User: The target is a glyoxalase from Bacillales: MELKHINLTVDNIGETREFLQTYFDFTLKTEAGKNPEVLLGKDGFILTLMQGKDVSYPKTFHIGFPQKSKEDVDNIHTSLKVAGYKVPDPKVTPHGYTFYIKAPGNFMIEVLAFI
The starting antibody Fv, numbered sequentially along each chain, is: VH: EVQLVESGGGLVQPGGSLRLSCAASGFKLGINIMNWVRQAPGKGLEWVGEIQVKAKKGTTHYAESVKGRFTISRDDSKNSLYLQMNSLKTEDTAVYYCARVEYKYIDEKIIDLGFDPWGQGTTVTVSS VL: DIVMTQTPLSLSVTPGQPASISCKSSQSLVNDEGLNLFNWVLQKPGQSPQRLIYEASRRASGVPDRFSGSGSGTDFTLKISRVEAEDVGVYYCMQRYDLSTFGQGTKLEIK

Predicted starting complex, target first:
Amino acid sequence: MELKHINLTVDNIGETREFLQTYFDFTLKTEAGKNPEVLLGKDGFILTLMQGKDVSYPKTFHIGFPQKSKEDVDNIHTSLKVAGYKVPDPKVTPHGYTFYIKAPGNFMIEVLAFI
Amino acid sequence: EVQLVESGGGLVQPGGSLRLSCAASGFKLGINIMNWVRQAPGKGLEWVGEIQVKAKKGTTHYAESVKGRFTISRDDSKNSLYLQMNSLKTEDTAVYYCARVEYKYIDEKIIDLGFDPWGQGTTVTVSS
Amino acid sequence: DIVMTQTPLSLSVTPGQPASISCKSSQSLVNDEGLNLFNWVLQKPGQSPQRLIYEASRRASGVPDRFSGSGSGTDFTLKISRVEAEDVGVYYCMQRYDLSTFGQGTKLEIK
């Protein structure tokens, strides 16, 4: 049994979808402007974005994108910095080399490489 | 490995139109500032224009010599950059290169590494 | 527009001897973080241009240490300590401070 689907409620579906397509390799399966929009990730993972109002998440809530290397983490971090996103520097933690970014949909994303 | 490959060059008459393509592999065009640079026969390099990253709305800028005649665009789904050239003149005869601006974040600063990679170029000849 | 002026436009060097190329910009290329938005580019005969030096003095990956860049603001220099046959080509300075512009190029030949 595999976890293959998550729904995230956001107040800005289009902006959140474009962010995920640009930096995290999602493709839009449904027509743009739908509620929900359906995004396909790697290996058939399904992310749905549903319209909400004044959406916020608990501070510790996040979704993660493991990378193959420290260099891959740094490359994504650089791309986000160049684009003007507010991104803390990556740090070494017990589970890896990691940084977090708040997505346009107000949920946190962890980008990491396991030690 | 990162690569850029230009295509669509050819012979066209003055006043004609031509569309160049630049296919990227190994990186995403939408997160990089992309440029067109040309080189007339026996001449130096001349910057033609740029397109900004998608997050900054893909704003374009052009050299004065081509402004109003050339349009840069990209298609993120094909990871391809385009140069639409209209009202071509004989002085537009050149090899056209596409190039990526590379950045690195070092010591809390964004370092501009200049253009890398460059494509192989595609030749445009504007002649009667 | 920022104008980039190279001198000399042509240079003929005996193998093993040093070479020096100057580039002057019409305005300062130093940004608010103190970084020079200035590059050296090499085009070898029959090839596409390739990056040589960025941020005025930093060598790109794979560039031999006989190449060095110096200068800041408006005056920049590229030096080759010992010219080799593979160094022939045209050297361009380029600014990235406001859009992009190139110098006229300096053709390096072996004597």

Model: Every structure and change in binding here comes from computational prediction, with no laboratory measurement.

User: What happens with heavy K to D at position 28, I to L at 31, K to Y at 56 and Y to R at 105?

Model: The mutant shows a predicted loss and cannot be placed reliably. In the starting design, heavy K28 forms a salt bridge with target D25, so aspartate may bring repulsion, though any of the edits could contribute.

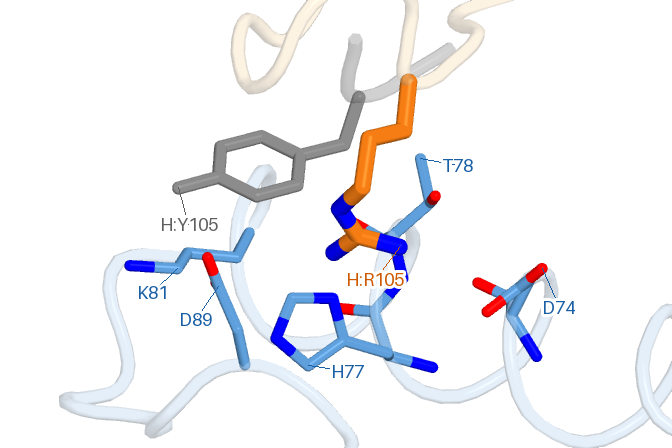
Heavy Y to R at position 105 is overlaid on the earlier pose near target D74 and D89, with the old side chain gray, the new orange and the target blue. Each close-up shows one of several predicted models, with close polar atoms joined by dashes; some don't hold up in repeat predictions, and the text doesn't count them.

User: What about heavy K to D at position 28 with E to Y at 108?

Model: A large loss is predicted, with no dependable pose. Removing heavy E108 from beside target D89 should ease repulsion, so suspicion falls again on the charge reversal facing target D25.

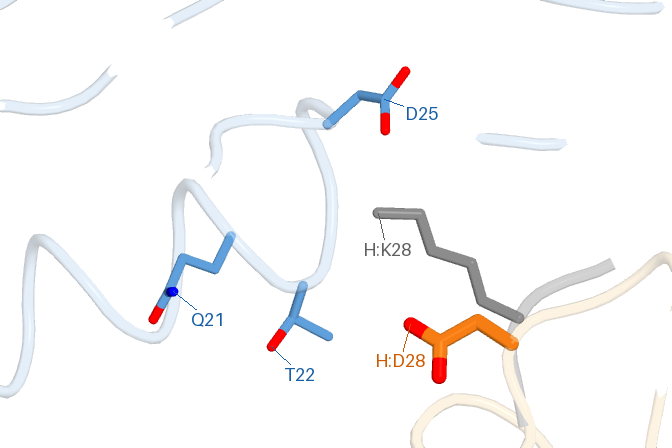
Heavy K to D at position 28 appears with target Q21, T22 and D25.

User: And heavy Y to F at position 103 with Y to R at 105?

Model: This large predicted gain makes it the current lead. Heavy F103 still rests against target V82. Heavy R105 trades tyrosine's contacts with target H77, T78 and K81 for salt bridges to D74 and D89, suggesting that positive charge suits this acidic patch. The unfavorable pairing of heavy E108 with target D89 also disappears.

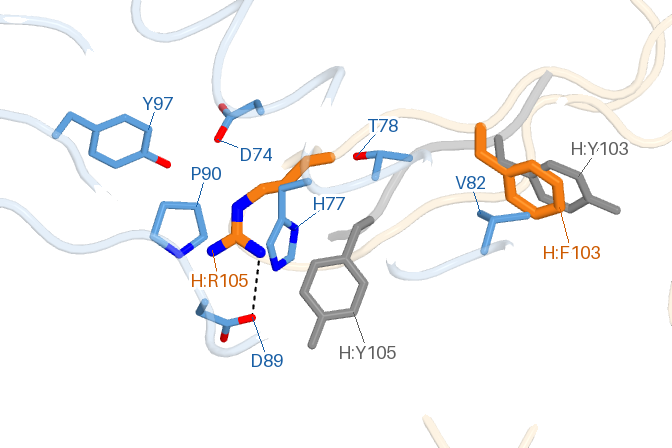
Heavy Y to F at position 103 and Y to R at 105 appear with target D74, V82 and D89.

User: How about heavy K to M at position 56, R to Y at 105 and I to N at 110?

Model: Predicted binding suffers a large loss. The pose is uncertain, but the edits remove heavy R105's charge, the lysine bonded to target V82's backbone, and the isoleucine lying against target T78 and K81.

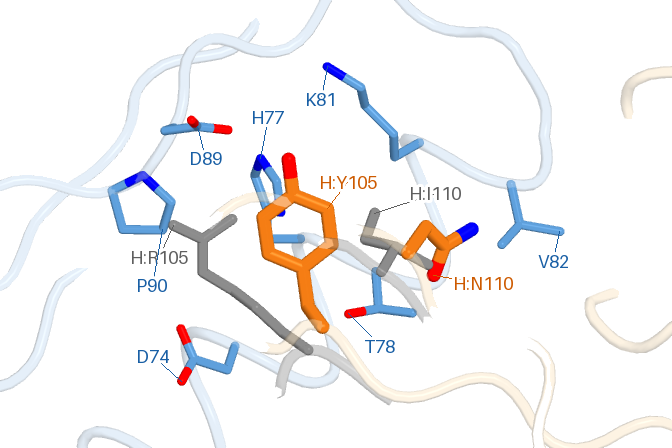
Heavy R to Y at position 105 and I to N at 110 are overlaid on the earlier pose near target D74, T78 and K81.

User: What of heavy K to R at position 54, F to M at 103 and R to M at 105?

Model: That is a large predicted loss, without a trustworthy pose. Methionine cannot reproduce heavy R105's salt bridges, which is one plausible cause.

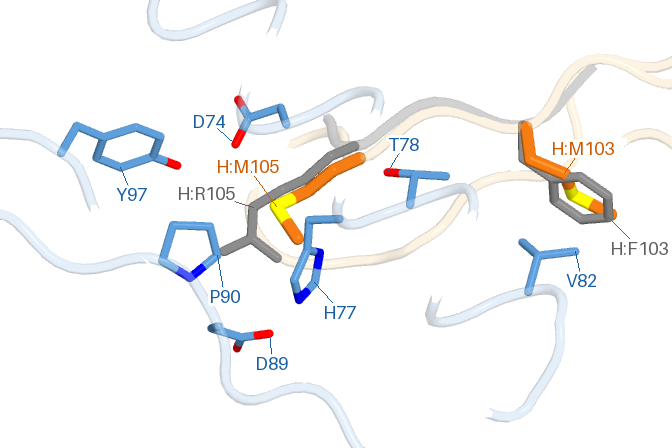
Heavy F to M at position 103 and R to M at 105 appear with target D74, V82 and D89.

User: And heavy L to V at position 29 with I to W at 31?

Model: The prediction is a loss. Heavy I31 touches target Y23, while W31 also reaches I76 and S79 and hydrogen-bonds to T22's backbone. However, heavy K28 loses its bond to that backbone, and heavy R105 its packing against target D74. Heavy position 29 makes no consistent contact either way, so the cause is unclear.

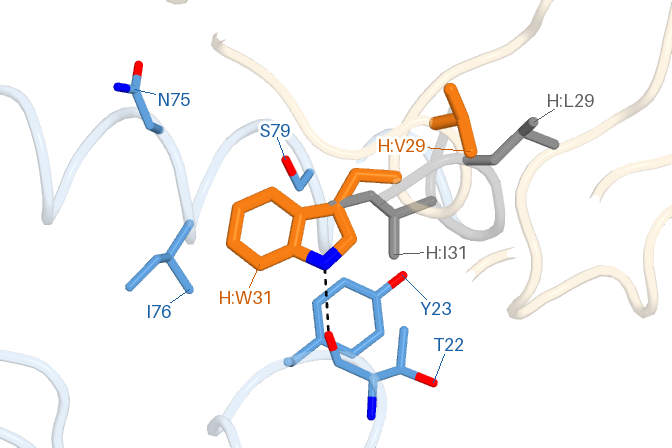
Heavy L to V at position 29 and I to W at 31 appear with target T22, Y23, I76 and S79.

User: What about heavy I to W at position 31, K to R at 54 and E to H at 108, plus light L to Q at 37?

Model: A predicted gain makes this the current lead. Heavy W31 again reaches target I76 and S79. Where heavy K54 only grazes the target, R54 forms a salt bridge with E18 and a hydrogen bond with T22. Heavy H108 adds a hydrogen bond to target D89, while heavy R105 shifts its packing to target P90 and bonds to Y97. Light position 37 stays outside the interface. No edit can be credited alone.

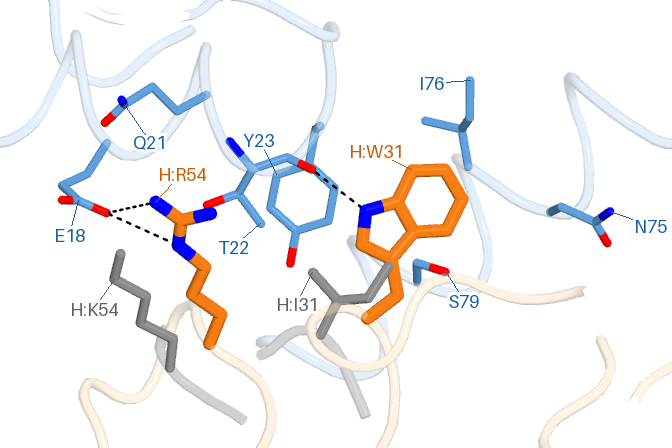
Heavy I to W at position 31 and K to R at 54 appear with target E18, T22, Y23 and I76.

User: How about heavy I to F at position 33, R to K at 54, K to Y at 56 and R to Y at 105?

Model: The mutant takes a large predicted loss. Heavy F33 and Y56 lie against target V82 and A83, but the arginines' salt bridges to target E18 and D74 vanish. Packing apparently cannot compensate.

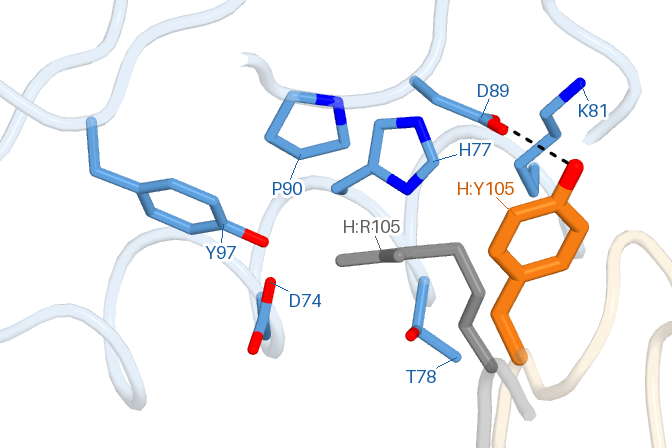
Heavy R to Y at position 105 appears with target D74, H77, K81 and D89.

User: And heavy W to I at position 31 with R to K at 105?

Model: A large loss is predicted. Heavy I31 falls short of target I76 and S79. Heavy K105 touches target D74 without the salt bridge or the P90 and Y97 contacts, hinting that charge alone is insufficient. Heavy R54 and H108 also lose their bonds to target E18 and D89.

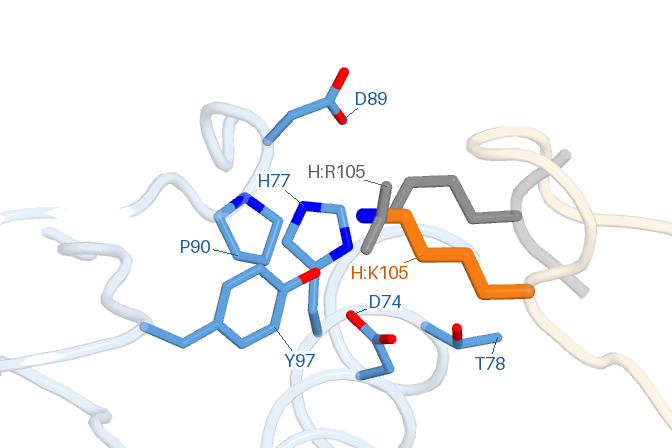
Heavy R to K at position 105 appears with target D74, P90 and Y97.

User: What of heavy G to S at position 30, with light D to S at 32 and E to D at 33?

Model: It gives a predicted gain and becomes the current lead. Heavy S30 newly brushes target T22, heavy R54 loses its hydrogen bond there, and neither light position engages the target. These contacts do not explain the gain.

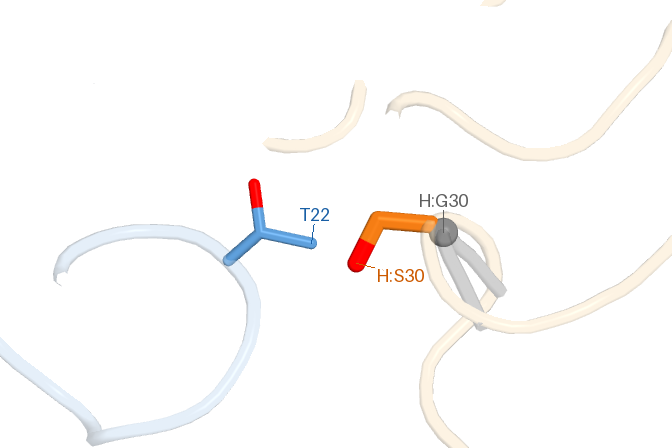
Heavy G to S at position 30 appears with target T22.

User: How about heavy W to T at position 31, V to Y at 53, F to L at 103 and R to Q at 105?

Model: The result is a large predicted loss, with no reliable placement. The replaced residues contact target Y23, A83, V82 and D74 respectively, so several anchors may fail together.

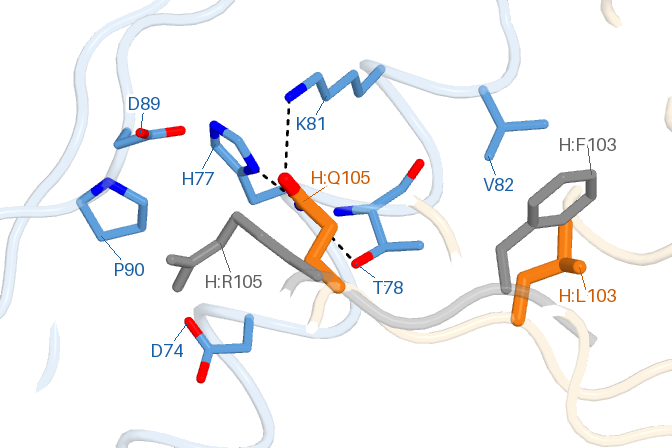
Heavy F to L at position 103 and R to Q at 105 appear with target D74, V82 and D89.

User: And heavy V to T at position 53, F to Y at 103, K to Q at 104 and R to Y at 105?

Model: Modelled binding shows a large loss. Heavy T53 lets go of target A83, while heavy positions 103 and 104 keep their contacts. Heavy Y105 exchanges target D74, P90 and Y97 for H77, K81 and D89, probably a poor trade.

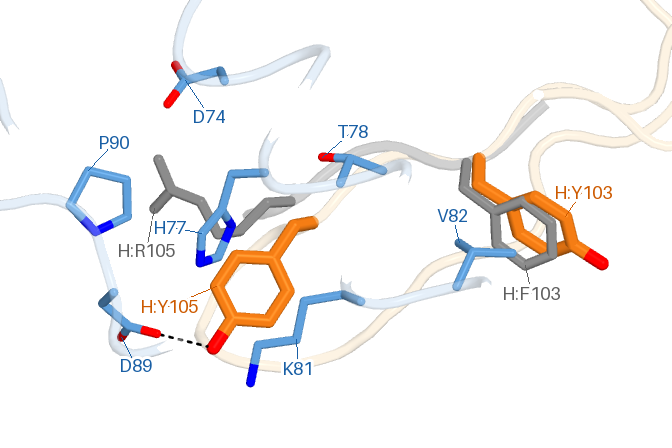
Heavy F to Y at position 103 and R to Y at 105 appear with target D74, H77, V82 and D89.

User: What about heavy R to K at position 54 with R to Q at 105?

Model: This brings a predicted loss. Heavy K54 merely skims target T22, and heavy Q105 hydrogen-bonds to target K81 and D89. That seemingly fails to replace the salt bridges to target E18 and D74.

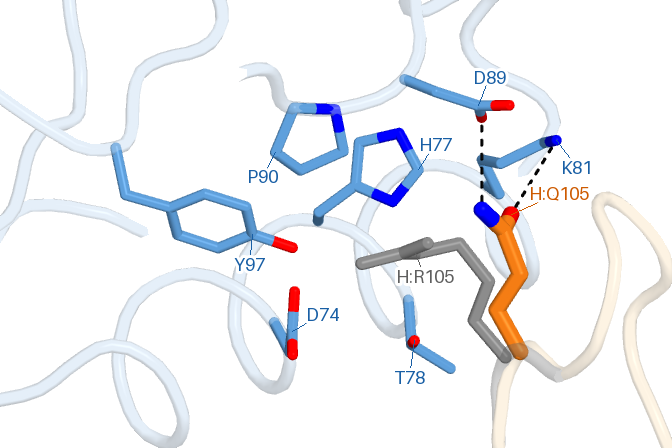
Heavy R to Q at position 105 appears with target D74, K81 and D89.

User: And heavy W to I at position 31 and F to Y at 103, with light F to L at 38?

Model: A loss is predicted. Heavy I31 retains only target Y23, and heavy R105 and H108 lose hydrogen bonds to target Y97 and D89. Heavy Y103 still meets target V82 and light position 38 remains uninvolved, so the missing tryptophan is the likeliest cause.

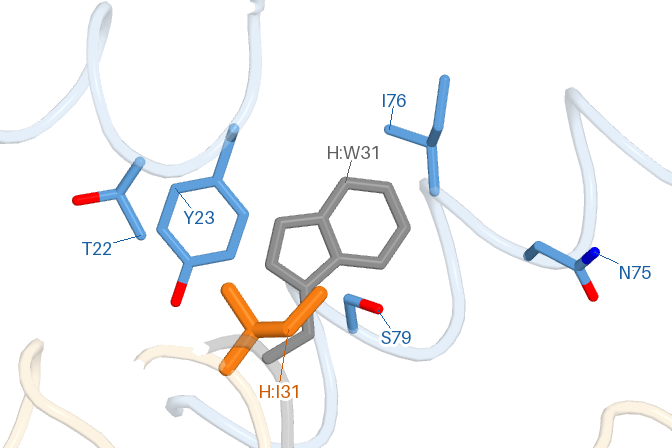
Heavy W to I at position 31 appears with target T22, Y23, I76 and S79.

User: Which design is best overall, and what does this target want?

Model: The current lead, a large predicted gain over the start with a confidently modelled interface, is: VH: EVQLVESGGGLVQPGGSLRLSCAASGFKLSWNIMNWVRQAPGKGLEWVGEIQVRAKKGTTHYAESVKGRFTISRDDSKNSLYLQMNSLKTEDTAVYYCARVEFKRIDHKIIDLGFDPWGQGTTVTVSS VL: DIVMTQTPLSLSVTPGQPASISCKSSQSLVNSDGLNQFNWVLQKPGQSPQRLIYEASRRASGVPDRFSGSGSGTDFTLKISRVEAEDVGVYYCMQRYDLSTFGQGTKLEIK

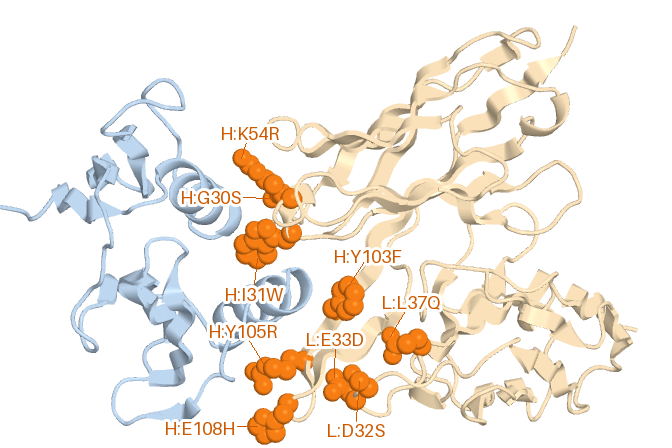
The final complex shows the target in pale blue and the binder in pale orange, with side chains changed from the start as orange spheres.

The predictions favor arginine at heavy 105, reaching target D74, P90 and Y97. Every mutant replacing it shows a predicted loss, though always alongside other edits. They also favor positive partners for other target acids, heavy K28 for D25 and heavy R54 for E18, with heavy H108 hydrogen-bonding to D89.

Along the target's helices, they favor hydrophobic side chains: heavy F103 against V82, heavy V53 against A83, and heavy I110 against T78 and K81. Bulky heavy W31 spans target Y23, I76 and S79, although its benefit appears to depend on accompanying edits.

They argue against acids facing target D25 or D89, swapping either arginine for lysine, and shrinking heavy W31 once it is in place.